# Mutations in a minibinder against a bacterial PIN domain-containing protein

The target is a bacterial PIN domain-containing protein.

Target sequence: MNKLRIILDTNILISGLLLSSSRVGEVFDIVTQNHILLISENTFTEFYLTITKRKFDKYLSFEKRIQFLGQLKAKALLINVIEIIDICRDSKDNKFLELAVSGKADFIVTGDNDLLVLNPFRDIEIITVSDFLNRFT

Starting binder sequence: MEEFIRIALKILRKFLFEYMAMFQLNVGLKKKYKETGDKKVLRKIKKLEKIMGKASYEYQKVEEIYEELVQ

Predicted structure:
């Protein structure tokens, strides 16, 4: 099987954790089991600052969210980002492009239109959950 | 103000990784208890979970301050 280098944006990771039976949970399982999930310090920081907020207490205990963070950190490949990219209107999205270029990503999976309109970005495909599932299931 | 934001973020990062270490220890203790039934191990699990509960509350308080600082 040809392993791909894949980025999941923050909302995809949150949804995969909180909605494990969903289509998003299916994407997370495929990527972590059959491919290589990429993270950077900046994308991992965004994720843990988001998922540790108290508003998620009603969905999943703090302990279980931390368990997921540990599993994600252990399974993902941490990429040292060496290139600065400043093209997204929302500056927070630039970190995913930076990760993709430095990590030689094949795909970014996202629902964010600010990222999706850039597809393809330098040989990197930026696709939705539905597009990913249609190709890889 | 920028310095306070950076200090708060450093605290959150350090605390998060220390909490993850406590969580990993607790997973190991739970596995040991499941394998042995040793009530001394169960008491350690309960004590550690109490510590982790207090720590998660403190983390979330600092996280709220951080969110206010970056707004």
């Amino acid at each position: 099987m040809n392993k791909l280098r894949i980025i999941l944006d923050t909302n995809i990771l949150i949804s995969g954790l909180l909605l494990s039976s969903s289509r998003v949970g299916e994407v997370f399982d495929i990527v972590t089991q059959n491919h290589i999930l990429l993270i950077s310090e900046n994308t991992f920081t965004e994720f843990y600052l988001t998922i540790t907020k108290r508003k998620f207490d009603k969905y999943l205990s703090f302990e279980k969210r931390i368990q997921f963070l540990g599993q994600l950190k252990a399974k993902a490949l941490l990429i040292n980002v060496i290139e600065i990219i400043d093209i997204c209107r929302d500056s927070k999205d630039n970190k995913f492009l930076e990760l993709a270029v430095s990590g030689k990503a094949d795909f970014i999976v996202t629902g964010d239109n600010d990222l999706l309109v850039l597809n393809p970005f330098r040989d990197i495909e930026i696709i939705t959950v539905s597009d990913f599932l249609n190709r890889f299931t | 103000m920028e310095e306070f934001i950076r200090i708060a973020l450093k605290i959150l990062r350090k605390f998060l990784f220390e909490y993850m270490a406590m969580f990993q220890l607790n997973v190991g203790l739970k596995k040991k208890y499941k394998e042995t039934g040793d009530k001394k191990v169960l008491r350690k699990i309960k004590k550690l979970e109490k510590i982790m509960g207090k720590a998660s509350y403190e983390y979330q308080k600092v996280e709220e301050i951080y969110e206010e600082l970056v707004q």

Every structure and every change in binding described here is predicted by computation, and none is measured.

## p.Ser56Glu

Ser56, on the binder's second helix, becomes glutamate. We cannot say what the serine touches, since the starting design has no reliable placement on the target. Does p.Ser56Glu reduce the binder's predicted hold?

No, the modelled hold becomes firmer, and this variant is now the running best. Glu56 rests against target Phe62. Its longer side chain may help seat the helix, though without a dependable starting structure that is only a guess.

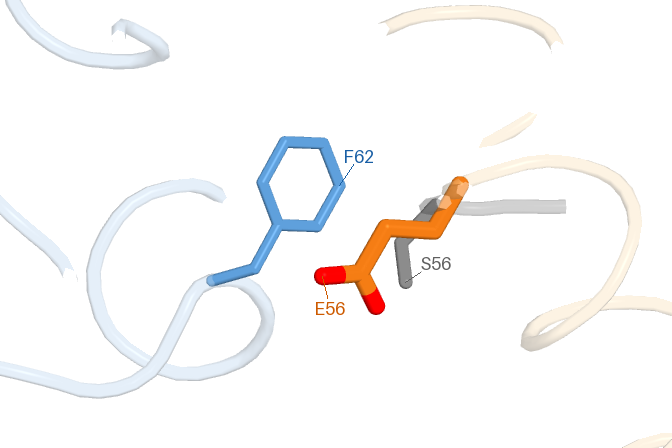
Close-up of p.Ser56Glu, with the old side chain in gray, the new one in orange and target Phe62 in blue. Dashes in these pictures mark polar contacts in a single prediction; the text counts only contacts that most of the models share.

## p.Phe23Ser

On the binder's first helix, Phe23 lies against target Glu63 and Gln67. Where does the p.Phe23Ser variant land relative to the running best?

Far above it in predicted binding, so the mutation is carried forward. Ser23 hydrogen-bonds to both residues, while binder Leu16, Met20 and Met52 gain contacts with target Leu69, Ile66 and Glu63, respectively. Removing a bulky ring from this polar patch probably lets the surrounding surfaces settle together.

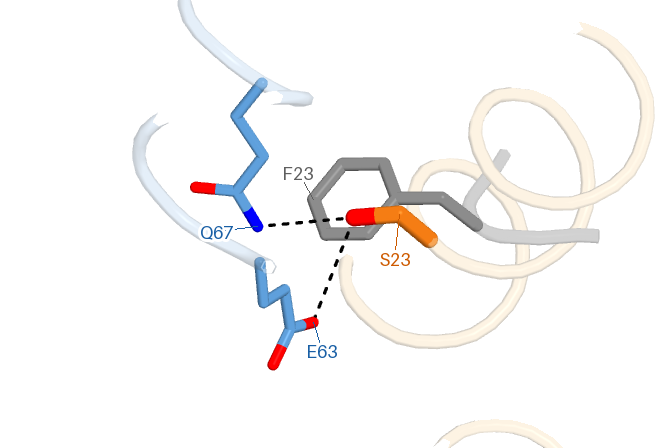
The p.Phe23Ser mutation beside target Glu63 and Gln67.

## p.Phe17His

Binder Phe17, also on the first helix, touches target Phe44 and Lys73. Is the p.Phe17His variant predicted to bind worse than the running best?

Yes, worse, and phenylalanine stays. His17 finds no lasting partner on the target, and a new hydrogen bond from binder Arg13 to target Tyr48 does not compensate. The smaller, more polar ring seems poorly suited to an aromatic neighbor and the hydrocarbon stem of a lysine.

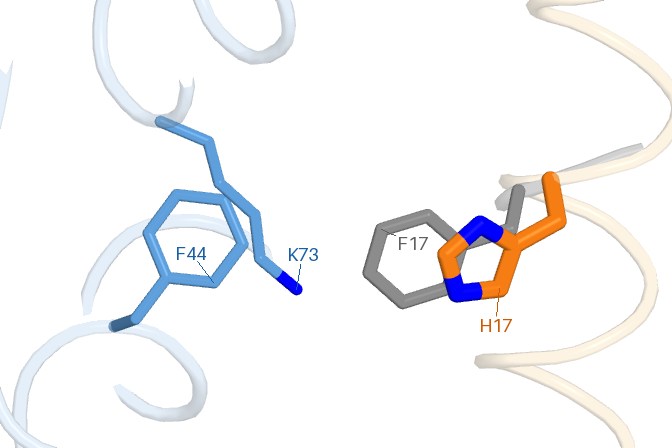
The p.Phe17His mutation with target Phe44 and Lys73.

## p.Leu16Phe and p.Tyr19Val

In the binder's first helix, Leu16 meets target Tyr48, Ile66 and Leu69, and Tyr19 meets target Phe62, Glu63 and Ile66. What would you expect p.Leu16Phe and p.Tyr19Val together to do to binding?

They are predicted to weaken it, and neither is kept. Phe16 adds target Phe44 and Thr52 to its neighbors, but Val19 retains only Ile66, and binder Ser23 loses its hydrogen bonds. Losing the tyrosine's broad surface may outweigh the gains, although this pair cannot separate the two effects.

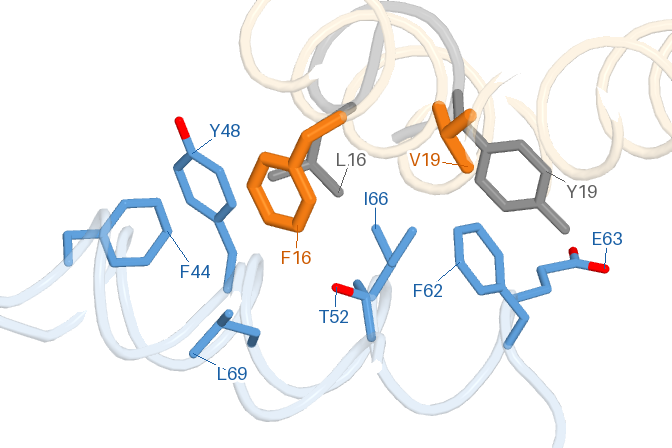
The p.Leu16Phe and p.Tyr19Val mutations among target Phe44, Tyr48, Thr52, Phe62, Glu63, Ile66 and Leu69.

## p.Leu9Ile

Earlier in the same helix, binder Leu9 contacts target Thr45 and Leu49. Does the p.Leu9Ile variant outperform the running best?

No, they are predicted to perform alike, so leucine remains. Ile9 keeps Leu49 but not Thr45, and binder Tyr66 loses touch with target Leu49. Apparently either hydrophobic shape serves here.

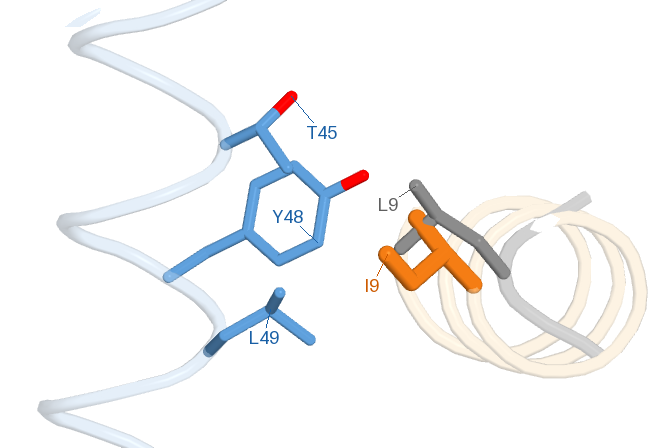
The p.Leu9Ile mutation near target Thr45, Tyr48 and Leu49.

## p.Arg13Met

Arg13, on the binder's first helix, forms a salt bridge with target Glu41 and leans on target Tyr48. May I ask whether p.Arg13Met loosens the binder's hold?

Yes, the predicted hold is greatly reduced, and the mutation is dropped. Met13 still touches Tyr48 but has no charge to pair with Glu41. Some contacts form around Tyr48, while binder Leu16 and Met20 lose target Leu69 and binder Phe17 loses target Lys73. The salt bridge may therefore position this whole stretch of helix.

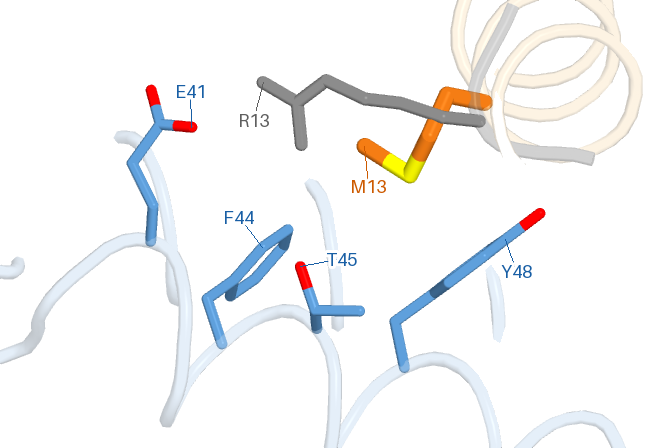
The p.Arg13Met mutation with target Glu41, Phe44, Thr45 and Tyr48.

## p.Arg13Lys

Take binder Arg13 again, paired with target Glu41 and resting on Tyr48. Where does p.Arg13Lys land relative to the running best?

On par in predicted binding, and arginine is retained. Lys13 preserves both the salt bridge and the packing. Set beside methionine, this suggests that the position needs a positive charge on a long side chain.

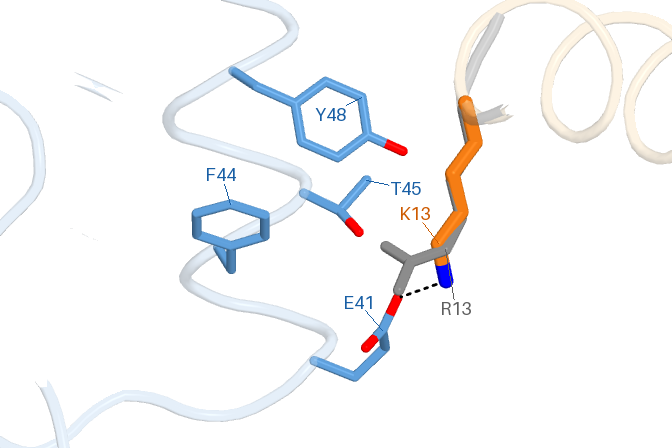
The p.Arg13Lys mutation with target Glu41, Phe44, Thr45 and Tyr48.

## p.Leu16Val

Binder Leu16 sits among target Tyr48, Ile66 and Leu69. Is the p.Leu16Val variant worse at binding than the running best?

No, the predictions are comparable, and leucine stays. The shorter valine reaches only Tyr48, and binder Ser23 loses its hydrogen bond to target Glu63. Those lost contacts appear to contribute little.

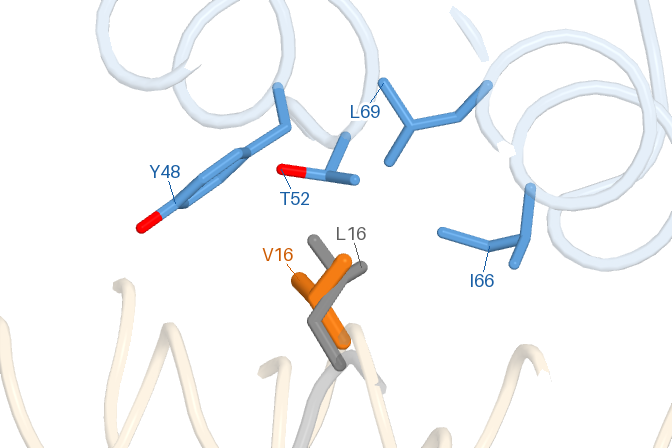
The p.Leu16Val mutation among target Tyr48, Thr52, Ile66 and Leu69.

## p.Leu16Ile and p.Glu56Ser

Now binder Leu16, with those same neighbors, changes along with Glu56, which lies on target Phe62. What, if anything, would you expect p.Leu16Ile and p.Glu56Ser to do to binding?

The prediction is weaker binding, so the pair is set aside. Ile16 touches only target Tyr48, and Ser56 still meets Phe62. Binder Met20 loses target Gly70, and Ser23 its bond to target Glu63. Since valine is tolerated at 16 and glutamate improves on serine at 56, the return to serine is the likelier cause, though isoleucine is not tested alone.

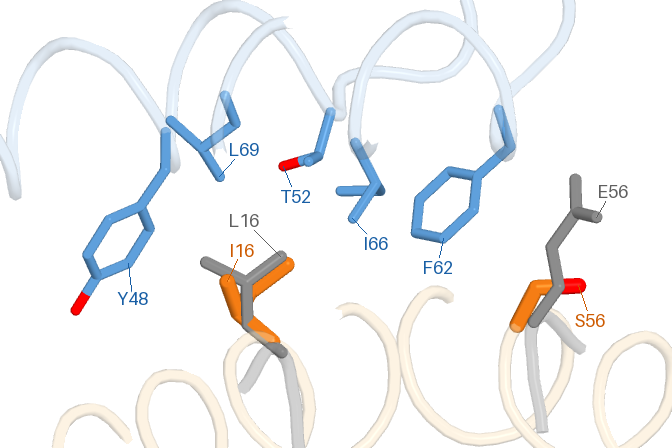
The p.Leu16Ile and p.Glu56Ser mutations with target Tyr48, Thr52, Phe62, Ile66 and Leu69.

## p.Asn26His

Farther along the binder's first helix, Asn26 only grazes target Glu63. Does the p.Asn26His variant outperform the running best?

Yes, it is predicted to bind better and becomes the running best. His26 both hydrogen-bonds to that glutamate and lies against it, and binder Ser23 now packs there too. Histidine's longer reach and flat, polar ring probably turn a glancing contact into a useful one.

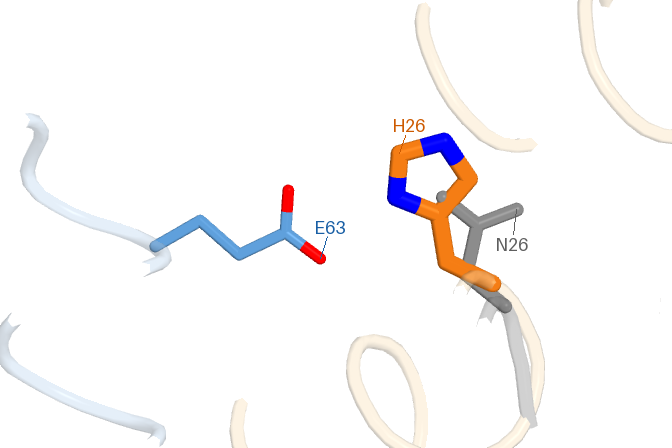
The p.Asn26His mutation beside target Glu63.

## p.Glu56Asp

Binder Glu56 rests on target Phe62, close to the like charge of target Asp57. Does p.Glu56Asp, which shortens the side chain by one carbon, reduce the binder's hold?

Yes, the computed hold falls sharply, and glutamate stays. Yet Asp56 keeps Phe62 and even gains a salt bridge with target Arg54, so the contacts do not explain the result. One possibility is that aspartate, which favors helices less than glutamate does, unsettles the second helix.

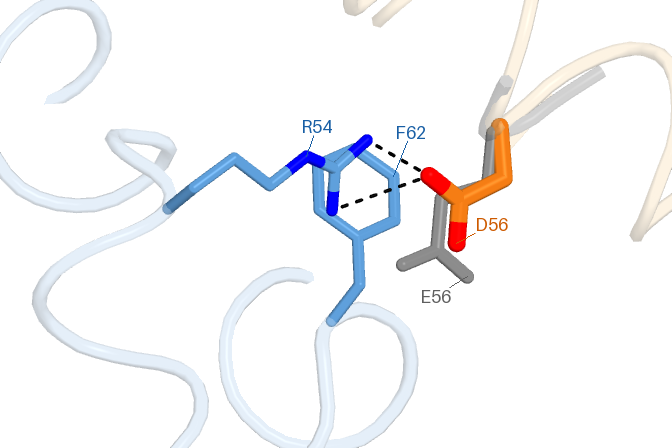
The p.Glu56Asp mutation with target Arg54 and Phe62.

## p.Ser23Thr

Binder Ser23 hydrogen-bonds to target Glu63 and Gln67. Where does p.Ser23Thr, which adds a methyl group, land relative to the running best?

About level in predicted binding, so serine remains. Thr23 gives up both hydrogen bonds and instead nestles against target Ile66 and Gln67. Either the packing compensates, or the bonds matter less than having a compact side chain.

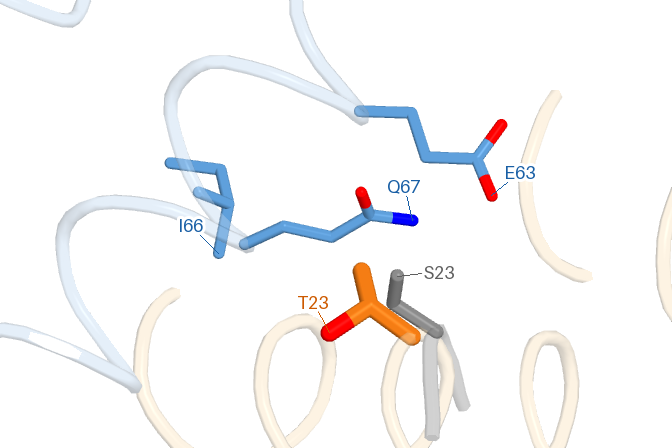
The p.Ser23Thr mutation near target Glu63, Ile66 and Gln67.

## p.Gln60Asn

On the binder's second helix, Gln60 lies alongside target Arg54. Is the p.Gln60Asn variant worse at binding than the running best?

No, they are predicted to be comparable, and glutamine is kept. Asn60 still reaches Arg54, which may be why shortening this side chain is tolerated.

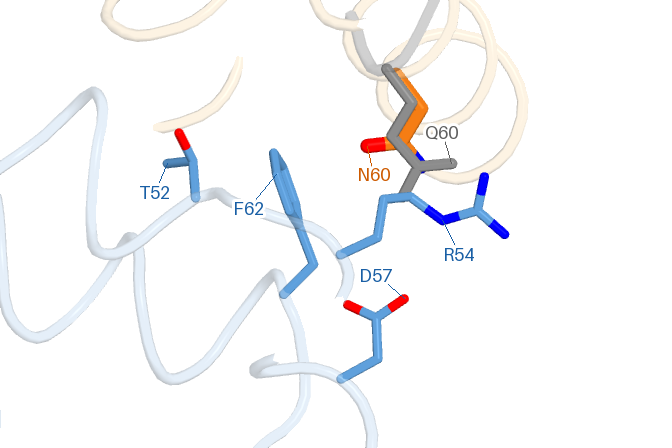
The p.Gln60Asn mutation with target Thr52, Arg54, Asp57 and Phe62.

## p.Tyr66Met

Near the end of the second helix, binder Tyr66 sits against target Leu49. What would you expect p.Tyr66Met to do to the strength of binding?

Predicted binding weakens, so tyrosine stays. Met66 only brushes Leu49. A broad, rigid ring probably covers that leucine better than a thin, flexible chain can.

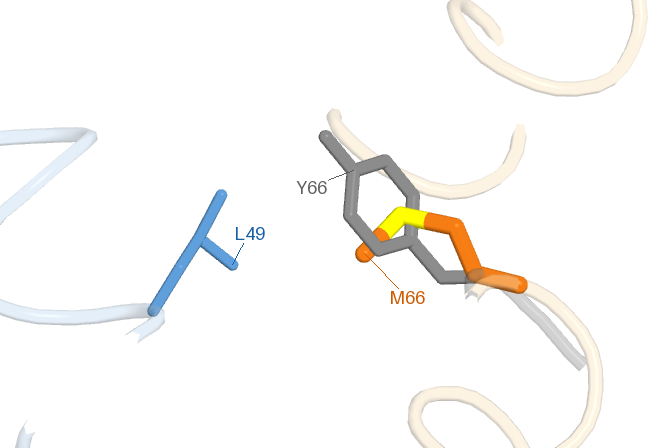
The p.Tyr66Met mutation beside target Leu49.

## p.Tyr59Leu

Tyr59, on the binder's second helix, hydrogen-bonds to target Thr52 and presses against both Thr52 and Phe62. Does the p.Tyr59Leu variant outperform the running best?

No, it is predicted to underperform by a wide margin and is discarded. Leu59 keeps only Phe62. The binder's own Glu63 takes up the bond and packing with target Thr52, without rescuing the variant. Tyrosine's value may lie in spanning two target residues with one ring and its hydroxyl.

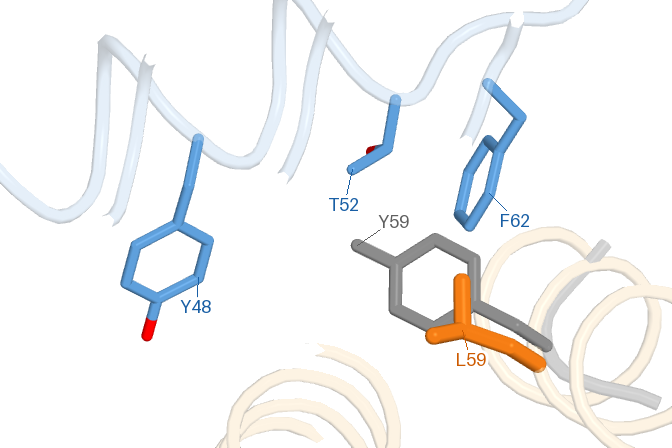
The p.Tyr59Leu mutation with target Tyr48, Thr52 and Phe62.

## p.Ala55Leu and p.Glu63Leu

In the binder's second helix, Ala55 has no consistent contact with the target, and Glu63 just skims target Lys53. If I may ask, do p.Ala55Leu and p.Glu63Leu together reduce the binder's hold?

No, the predicted hold becomes firmer, and both mutations enter the running best. Leu63 settles against Lys53, Leu55 still has no regular target partner, and binder Leu16 loses target Leu69. Leu63 may suit the lysine's hydrocarbon stem, and Leu55 may support the binder's fold, but neither can be credited alone.

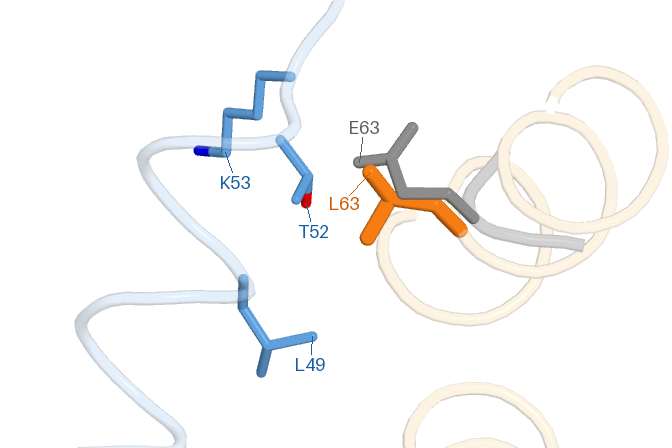
The p.Glu63Leu mutation near target Leu49, Thr52 and Lys53.

## p.Leu16Phe

In the running best, binder Leu16 now touches only target Tyr48. Where does p.Leu16Phe land when made by itself?

On par in the prediction, so leucine is retained. Phe16 adds target Phe44, Ile66 and Leu69, while binder Met20 loses Leu69 and binder Leu12 replaces Leu9 against target Leu49. The gains and losses may cancel. This also points to p.Tyr19Val as the costly half of the earlier pair, although the surrounding sequence now differs.

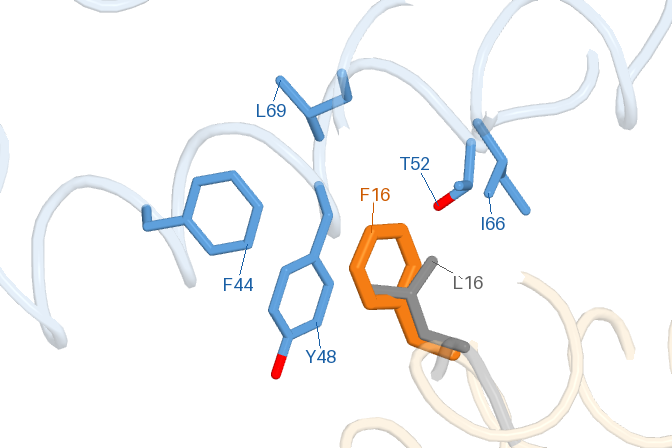
The p.Leu16Phe mutation among target Phe44, Tyr48, Thr52, Ile66 and Leu69.

## p.Ser23Ala

Binder Ser23 still hydrogen-bonds to target Glu63 and Gln67. Is the p.Ser23Ala variant, which lacks the hydroxyl, worse at binding than the running best?

No, predicted binding is comparable, and serine stays. Ala23 makes only faint contact with either residue. Since serine, threonine and alanine all serve, the large gain over phenylalanine probably owes more to removing bulk than to making hydrogen bonds.

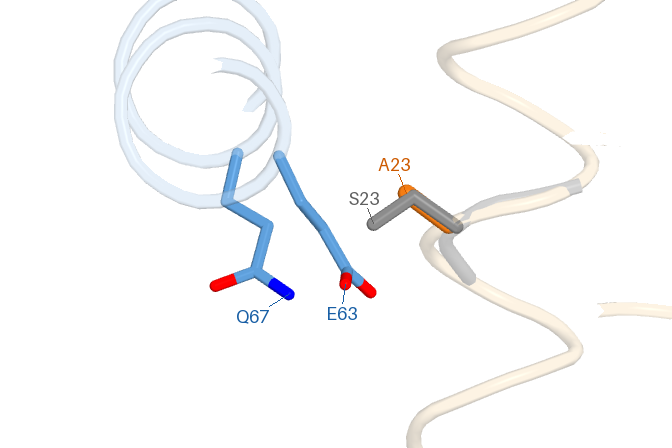
The p.Ser23Ala mutation beside target Glu63 and Gln67.

## What the target wants from a binder

The best design overall carries p.Phe23Ser, p.Asn26His, p.Ala55Leu, p.Ser56Glu and p.Glu63Leu. It is predicted to bind far better than the starting design, with a confidently modelled interface.

Final binder sequence: MEEFIRIALKILRKFLFEYMAMSQLHVGLKKKYKETGDKKVLRKIKKLEKIMGKLEYEYQKVLEIYEELVQ

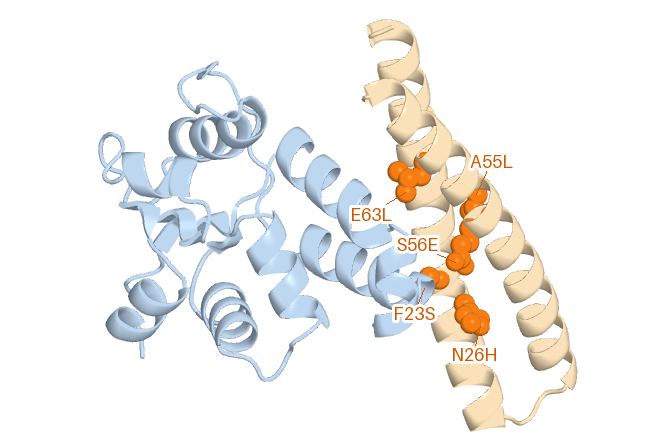
The whole final complex, with the target in pale blue, the binder in pale orange and the side chains that differ from the start as orange spheres.

On the binder's first helix, the predictions favor arginine or lysine at 13 to pair with target Glu41, and phenylalanine at 17 against target Lys73. Tyrosine is probably preferred at 19, across target Phe62, Glu63 and Ile66. Position 23 should be small where it faces target Glu63 and Gln67, with histidine at 26 to bond to that glutamate.

On the second helix, they favor glutamate at 56 beside target Phe62, tyrosine at 59 spanning target Thr52 and Phe62, and tyrosine at 66 over target Leu49. Leucines at 55 and 63 are favored as a pair, the latter against target Lys53. Binder positions 9 and 16 accept more than one hydrophobic side chain, and 60 accepts either amide.

The predictions argue most strongly against a bulky ring at binder position 23, losing the charge at 13, aspartate at 56 and leucine at 59. They also disfavor histidine at 17, serine at 56, methionine at 66 and, less certainly, valine at 19.